# Fitting a nanobody to an aromatic surface on a DUF1905 protein

An exposed aromatic surface poses a problem of both shape and solvation: a binder must cover its rings closely without leaving nearby polar groups stripped of water and unpaired. Such a site, made of strands and adjoining loops, was addressed here on a DUF1905 domain-containing protein from Pseudovibrio. Every structure and every effect on binding described below was a computational prediction, with none measured.

Target sequence: MLDESFSFKASIWLTRNSQAAWHFISVPQDYADQIKFMTGSLSNGWGSVPVMVTIGKSCWQTSIFPDKRSGSYILPVKASIRKAEKLGEGDEAVVKMSLQLNV

Starting nanobody (VHH): EVQLVESGGGLVQPGGSLRLSCAASGYTFASFHMGWYRQAPGKGREFVAAILVLGTTNYADSVKGRFTISRDNSKNTVYLQMNSLRAEDTAVYYCAAINVEDTSQIYWGQGTQVTVSS

Computed backbone of the complex, before any changes:
């Protein structure tokens, strides 16, 4: 049975398109491979995986999404969390992430 | 309020093509993953294609190589180019949106009918 909870350090990176900017954290590749294995039969078409995330004192529900450029998943870090945890581009965060799989 | 309005459906012969459009309003379009689902009579709604905010695309196996999803953020519009249409593609097609930072809800359009028939 694979572990449904993951803990790692990663840096926040910023990207933008013509109308929006996002702060993301990339999931380490070995965890991304485990997640793909665990969720392959449960795919929702979007490729997204619902997660509960803890950073510092903040805990919230979101989804990670595939990113073809890195070959991994990316985790959005919304503005309210960044304010609460005083995080920005280039900052390192300790991430605890639990998969929220419904079967 | 997120609002999605599909257009471009219609009647087409097998082997033909249609291009669906979905105009979005009431939100920052660029902050949403966009997608298409379809529902044939008597069946559940099934995933067709998605295009994520950074451009990654996914397709249902049944449409790979025939359908192409794209988006134009300057026009707040997502498109589905449907080529080599088959009778089994007959369905109501729904535009769908998921907020990148709040995935608690999928937003749906009203649907547009595509009928592939001789």
């Amino acid at each position: 049975m694979l572990d449904e909870s993951f803990s790692f350090k990663a840096s926040i990176w910023l990207t933008r398109n013509s109308q929006a900017a996002w702060h993301f954290i990339s999931v380490p590749q070995d965890y991304a491979d485990q997640i793909k294995f665990m969720t392959g039969s449960l795919s929702n078409g979007w490729g997204s995986v619902p997660v509960m995330v803890t950073i510092g004192k903040s805990c919230w529900q979101t989804s990670i999404f595939p990113d073809k450029r890195s070959g991994s998943y990316i985790l959005p870090v919304k503005a309210s969390i960044r304010k609460a945890e005083k995080l920005g581009e280039g900052d390192e965060a300790v991430v605890k992430m639990s998969l929220q799989l419904n079967v | 309020e997120v609002q999605l309005v599909e257009s471009g459906g219609g009647l087409v012969q097998p082997g033909g093509s249609l291009r669906l459009s979905c105009a979005a309003s009431g939100y920052t379009f660029a902050s949403f993953h966009m997608g298409w689902y379809r529902q044939a009579p008597g069946k559940g709604r099934e995933f067709v294609a998605a295009i994520l905010v950074l451009g990654t695309t996914n397709y249902a196996d049944s449409v790979k190589g025939r359908f192409t999803i794209s988006r134009d953020n300057s026009k707040n519009t997502v498109y589905l180019q449907m080529n080599s249409l088959r009778a089994e593609d007959t369905a109501v097609y729904y535009c769908a949106a998921i907020n990148v930072e709040d995935t608690s809800q999928i937003y749906w359009g009203q649907g547009t009918q595509v009928t592939v028939s001789s």

Residues were numbered sequentially along each chain, without an antibody numbering scheme. Initially, nanobody H33, Y37, A50, A96 and I98 surrounded the target's loop residue W46. CDR2 reached target F65, P66 and K68, while CDR3 lay over the strand residues W22, F24 and P76. Each candidate carried replacements in the nanobody and was compared with the parent sequence, the best design up to that point.

## 1. S31N and G35V

With S31N and G35V in CDR1, predicted binding was essentially unchanged. N31, like serine, only grazed target A20 and W22. V35 packed against target W46, which glycine had scarcely reached, but nanobody Y37 and A96 lost their contacts with that ring, suggesting an exchange of partners without net gain. The parent sequence was kept.

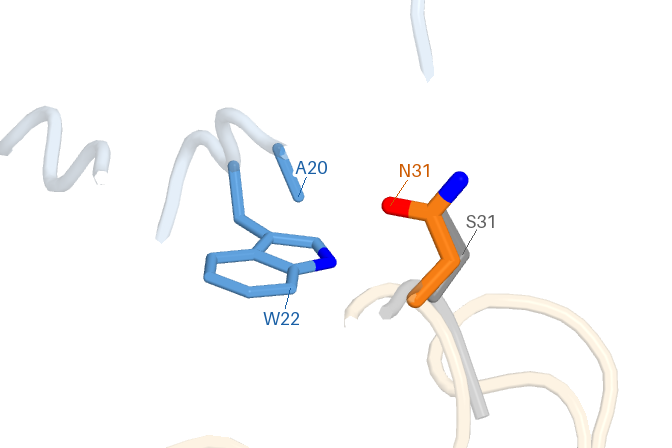
S31N beside target A20 and W22, with the old side chain gray, the new one orange and target residues blue. Dashes in these pictures mark polar contacts in a single prediction; the discussion ignores those that don't recur across predictions.

## 2. N58R, V100H and T103P

Combining N58R in CDR2 with V100H and T103P in CDR3 was computed to be unfavorable. N58 had hydrogen-bonded to the backbone of target W46; the longer arginine also bonded to G45 and lay along the loop. H100 preserved valine's contacts, whereas P103, lacking a hydroxyl, lost the hydrogen bond to target S63. No single cause could be isolated.

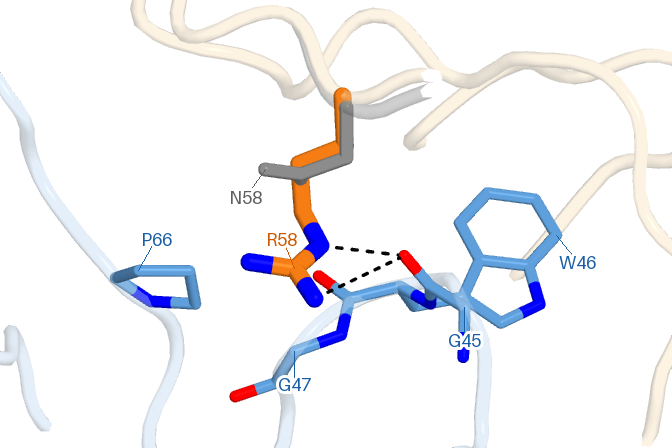
N58R with target G45, W46, G47 and P66.

## 3. H33F, L54P and E101R

H33F, L54P and E101R, one in each CDR, sharply reduced predicted binding. H33 had contacted target W46 and F65, L54 had met T15, and E101 had rested against K78. Arginine beside that lysine might have been repelled, but no reliable complex emerged in which to examine this.

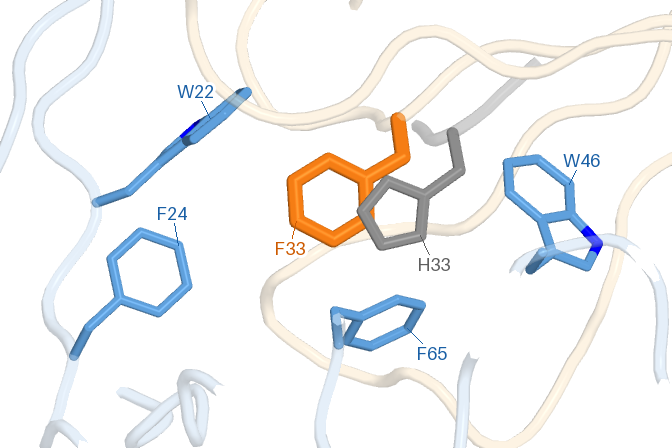
H33F with target W22, F24, W46 and F65.

## 4. N58R and V100H

Predicted binding for the pair N58R and V100H was reduced. R58 again added a hydrogen bond to the backbone of target G45, while H100 kept W22 and F24 but lost valine's contact with P76. Since T103 was intact, proline was evidently not required for a decline like that of candidate 2.

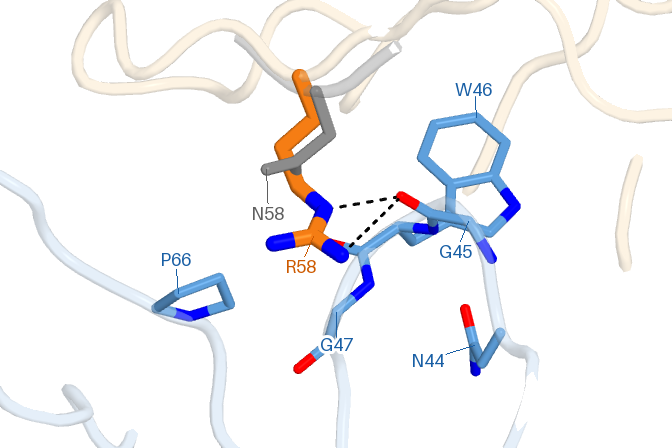
N58R with the target segment from N44 to G47 and with P66.

## 5. L54F and I98V

L54F in CDR2 and I98V in CDR3 were computed to be strongly unfavorable. Phenylalanine extended leucine's contact with target T15 to W22, F24 and I74, and the shorter V98 still met W46. Nanobody E101 gained a salt bridge to target R82, but T56 and N73 lost hydrogen bonds to target K68 and Q19. The larger ring may have shifted the interface, or valine may have covered W46 less well.

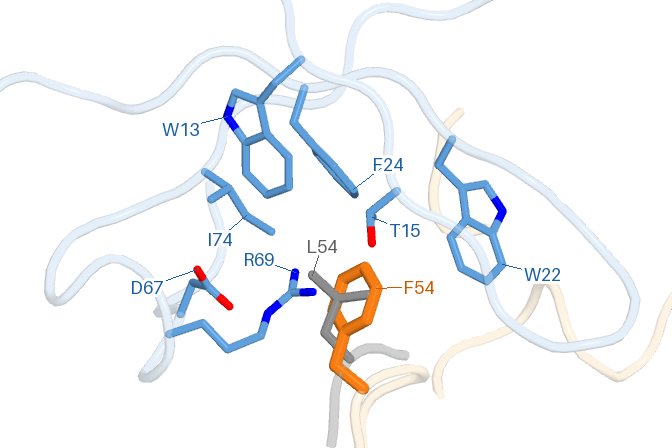
L54F among target W13, T15, W22, F24 and I74.

## 6. V100H and T103P

When V100H was paired with T103P, predicted binding was reduced. H100 retained target W22, F24 and P76; P103 added packing against T62 but gave up the hydrogen bond to S63. V100H was common to candidates 2, 4 and 6, so a polar ring on this hydrophobic patch was a plausible cost in these backgrounds, though never tested alone.

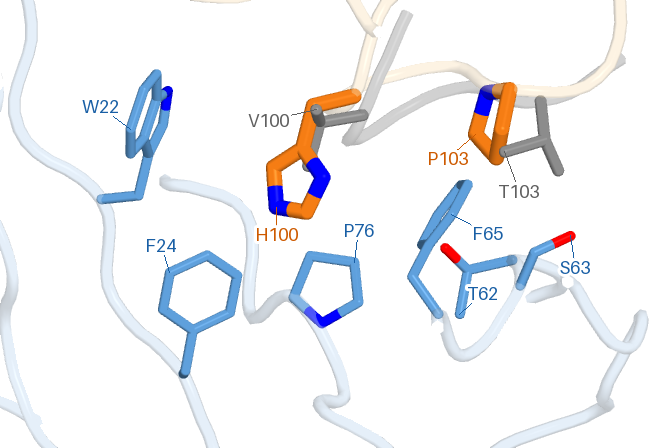
V100H and T103P with target W22, F24, T62, S63, F65 and P76.

## 7. S31I and L52Y

S31I in CDR1 together with L52Y in CDR2 was computed to be unfavorable. Isoleucine packed on target W22, which serine had only brushed. Tyrosine kept leucine's contacts with target F65 and P66 and added backbone hydrogen bonds to W46 and S48, while nanobody T103 lost F65. These mostly richer contacts did not explain the decline.

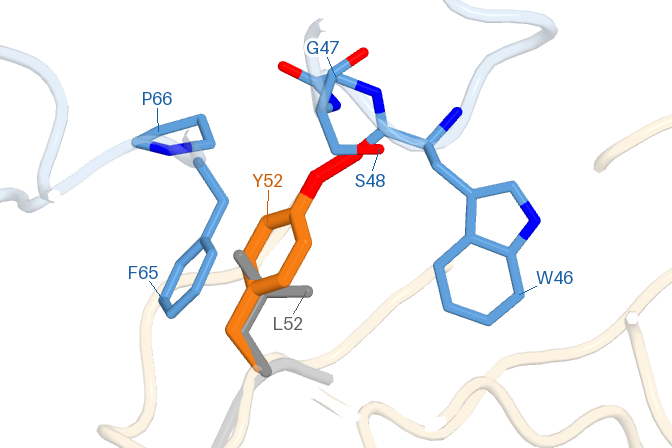
L52Y with target W46, G47, S48, F65 and P66.

## 8. A30K and S31K

Two CDR1 replacements, A30K and S31K, greatly reduced predicted binding. K30 added target A20 to alanine's contact with Q19, and K31 leaned on W22. However, nanobody N73 lost its hydrogen bond to target Q19, and V100 left F24. The long, charged side chains possibly crowded this edge without finding acidic partners.

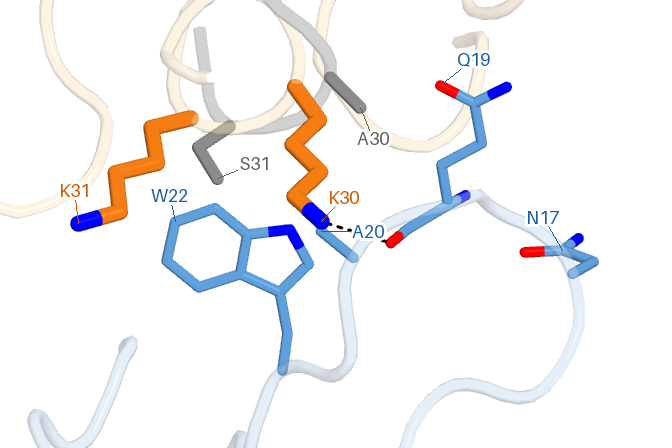
A30K and S31K near target N17, Q19, A20 and W22.

## 9. N99H, V100H and T103P

With N99H, V100H and T103P in CDR3, predicted binding was improved, and this candidate became the parent sequence. H100 added target F65 to valine's W22, F24 and P76, while P103 packed against T62 and S63 without threonine's hydrogen bond. Only N99H distinguished this sequence from candidate 6, yet neither N99 nor H99 held a persistent target contact. Its benefit was therefore presumably indirect, perhaps through the conformation of CDR3.

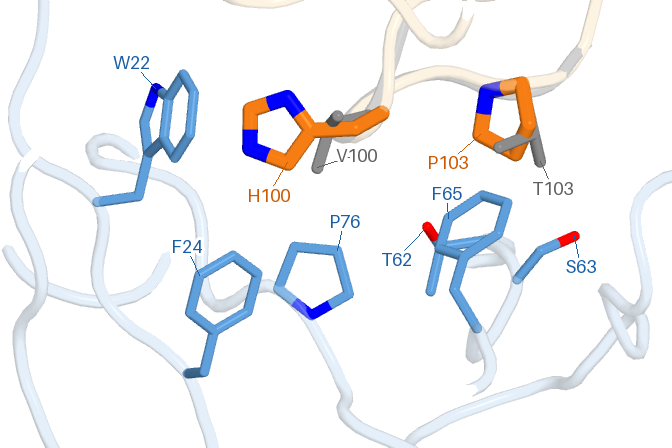
V100H and T103P with target W22, F24, T62, S63, F65 and P76.

## 10. F29Y, L52V and L54G

F29Y in CDR1, with L52V and L54G in CDR2, was computed to be highly unfavorable. In the new parent sequence, F29 had skirted target Q19, L52 had covered F65 and P66, and L54 had covered W22 and F24. Shortening both leucines plausibly removed hydrophobic packing, although the placement of the nanobody was too uncertain to confirm it.

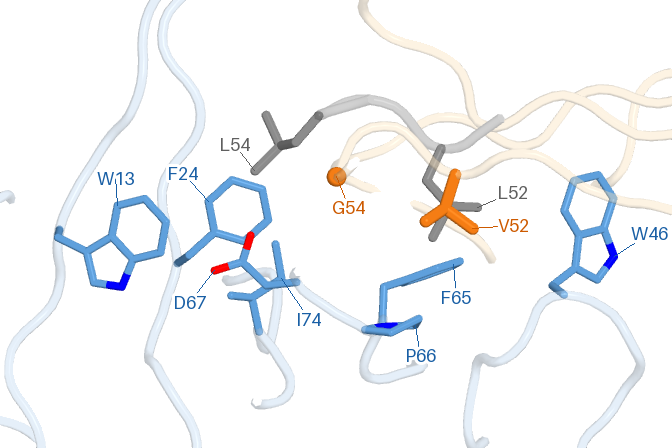
L54G and L52V with target W13, F24, W46, F65 and P66.

## 11. A30P, S31P and G35S

After the CDR1 replacements A30P, S31P and G35S, predicted binding was markedly reduced. The nanobody adopted a different pose: neither proline maintained a target contact, and S35 met target F37, whereas glycine had lain near W46. Consecutive prolines restrict a backbone and may have distorted the loop.

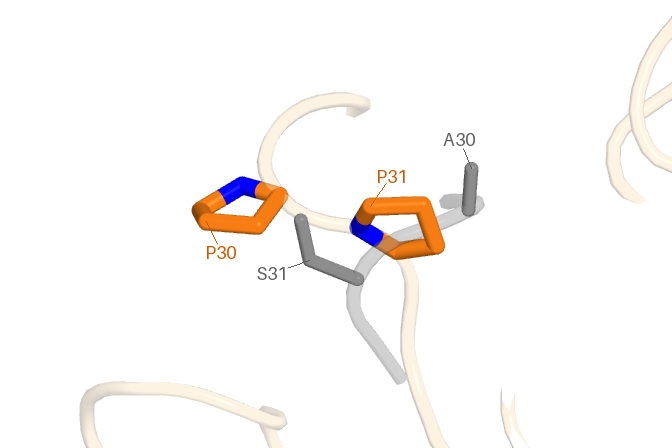
A30P and S31P, with the old nanobody overlaid on the new pose.

## 12. T56Q, I98M and H100W

T56Q in CDR2, combined with I98M and H100W in CDR3, was computed to be strongly unfavorable. Q56 kept the backbone hydrogen bond to target K68 and added P66. M98 reached target F65 as well as W46, while W100 lost histidine's contact with F65. Greater bulk may have fitted poorly, but these modest shifts hardly accounted for so large an effect.

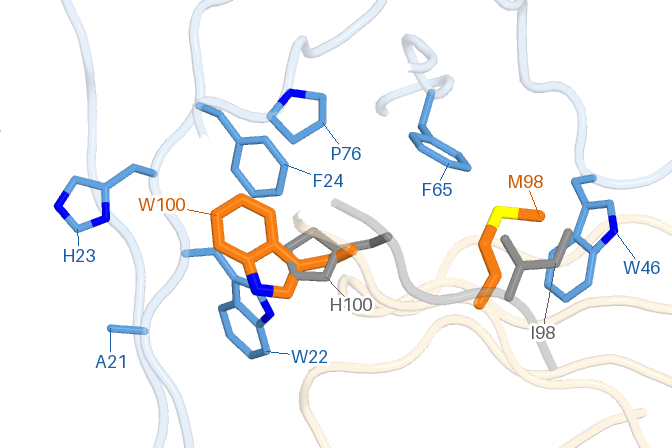
H100W and I98M with target W22, F24, W46, F65 and P76.

## 13. L52Y, L54P and I106D

L52Y and L54P in CDR2, with I106D in CDR3, left predicted binding about the same. Y52 retained target F65 and P66 and hydrogen-bonded to the W46 backbone. P54 traded target W22 for W13 and I74, keeping F24, and D106 lost isoleucine's marginal contact with W46. Nanobody T56 disengaged from target K68, so gains and losses may have balanced. The parent sequence was retained.

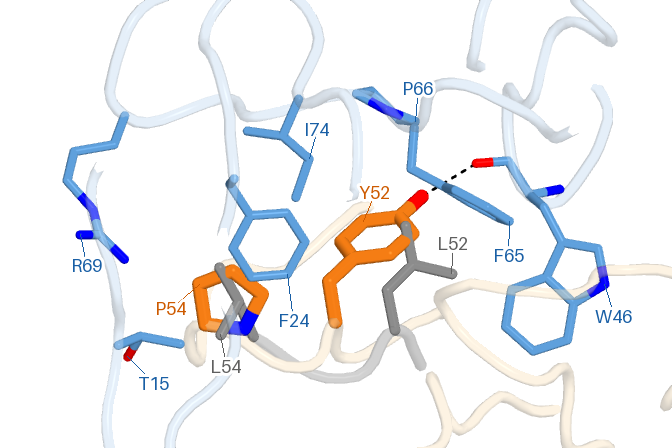
L54P and L52Y with target F24, W46, F65, P66 and I74.

## 14. S31T and L54E

For S31T in CDR1 and L54E in CDR2, predicted binding was severely reduced. T31 packed more fully on target W22 than serine had. E54, however, abandoned leucine's contacts with target W22 and F24 and lay close to D67. Lost packing and repulsion between carboxylates offered a likely explanation.

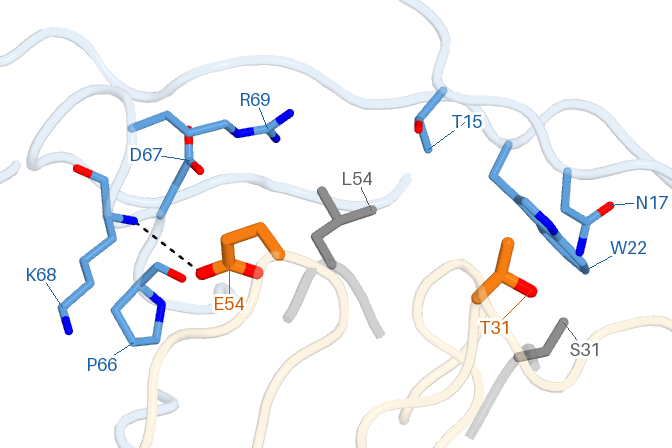
L54E and S31T with target T15, W22, D67 and K68.

## 15. N58R and I106E

N58R in CDR2 with I106E in CDR3 was computed to be favorable, and both were carried into the parent sequence. Arginine hydrogen-bonded to the backbones of target G45 and W46, where asparagine had reached only W46, and packed along W46 and G47. E106 had no lasting target contact, whereas isoleucine had grazed W46. Because R58 had formed the same bonds in candidates 2 and 4, the gain could have depended on E106 or the altered CDR3.

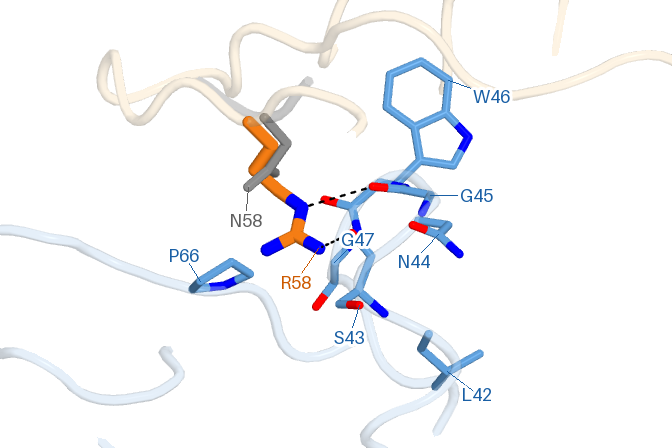
N58R with the target segment from L42 to G47 and with P66.

## 16. R58Y and I98T

Introducing R58Y in CDR2 and I98T in CDR3 substantially reduced predicted binding. Tyrosine packed on target P66 but lost arginine's backbone hydrogen bonds to G45 and W46. T98 still touched W46, though with a smaller, more polar side chain. Both replacements plausibly loosened the hold on this loop.

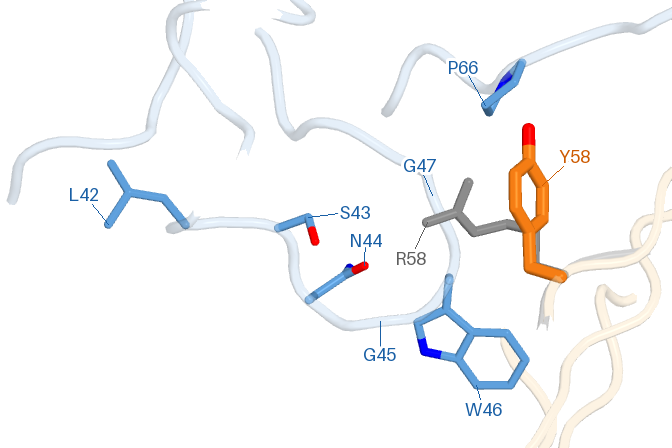
R58Y with target G45, W46, G47 and P66.

## 17. M34F, L52I and A97Y

The set M34F, L52I and A97Y, spanning all three CDRs, was computed to be very unfavorable. I52 kept target F65 but lost P66. F34 and Y97 remained as peripheral to target W46 as their predecessors, while nanobody Y37 and A96 stopped packing on it. The added rings may have disturbed the nanobody's own structure around this tryptophan.

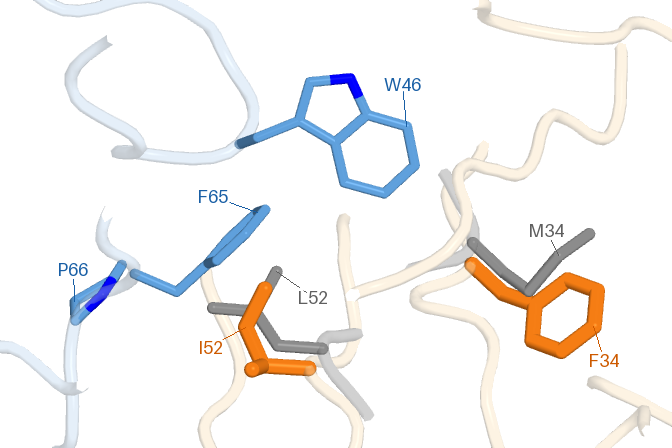
L52I and M34F with target W46, F65 and P66.

## The resulting design and the requirements of the site

Candidate 15 was the best design overall. It carried N58R, N99H, V100H, T103P and I106E, and had a confidently modelled interface with better predicted binding than the start.

Final nanobody: EVQLVESGGGLVQPGGSLRLSCAASGYTFASFHMGWYRQAPGKGREFVAAILVLGTTRYADSVKGRFTISRDNSKNTVYLQMNSLRAEDTAVYYCAAIHHEDPSQEYWGQGTQVTVSS

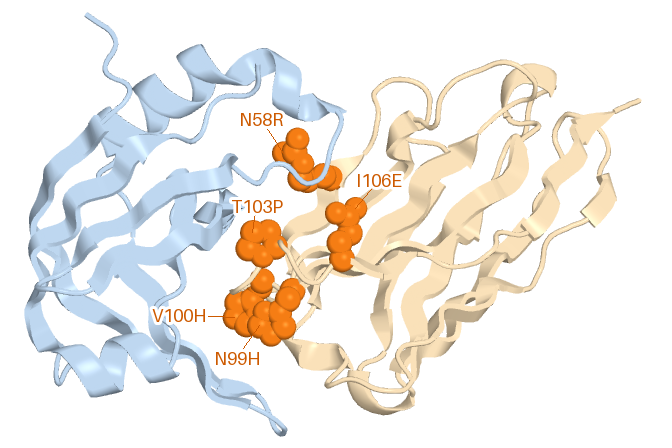
The final complex, with the target pale blue, the nanobody pale orange and side chains differing from the start as orange spheres.

The predictions favored enclosing target W46 with nanobody H33, Y37, A50, A96 and I98, with Y37 also supplying a hydrogen bond. Polar side chains suited the neighboring backbone: R58 donated hydrogen bonds to target G45 and W46, and T56 bonded to K68.

Over target W22, F24, F65 and P66, the predictions favored moderately sized hydrophobic residues, namely L52, V53 and L54, although Y52 and P54 were tolerated in one combination. H100 and P103 were favored only when accompanied by H99, which, like E106, made no steady contact with the target.

The predictions argued against an acid at nanobody position 54 near target D67, paired lysines or prolines at 30 and 31, shortening both CDR2 leucines, replacing I98, and added bulk at 34 and 97. Because replacements were made in groups, these cautions applied most firmly to the combinations tested. Overall, the predictions favored preserving the close fit around the target's aromatic rings over simply accumulating contacts.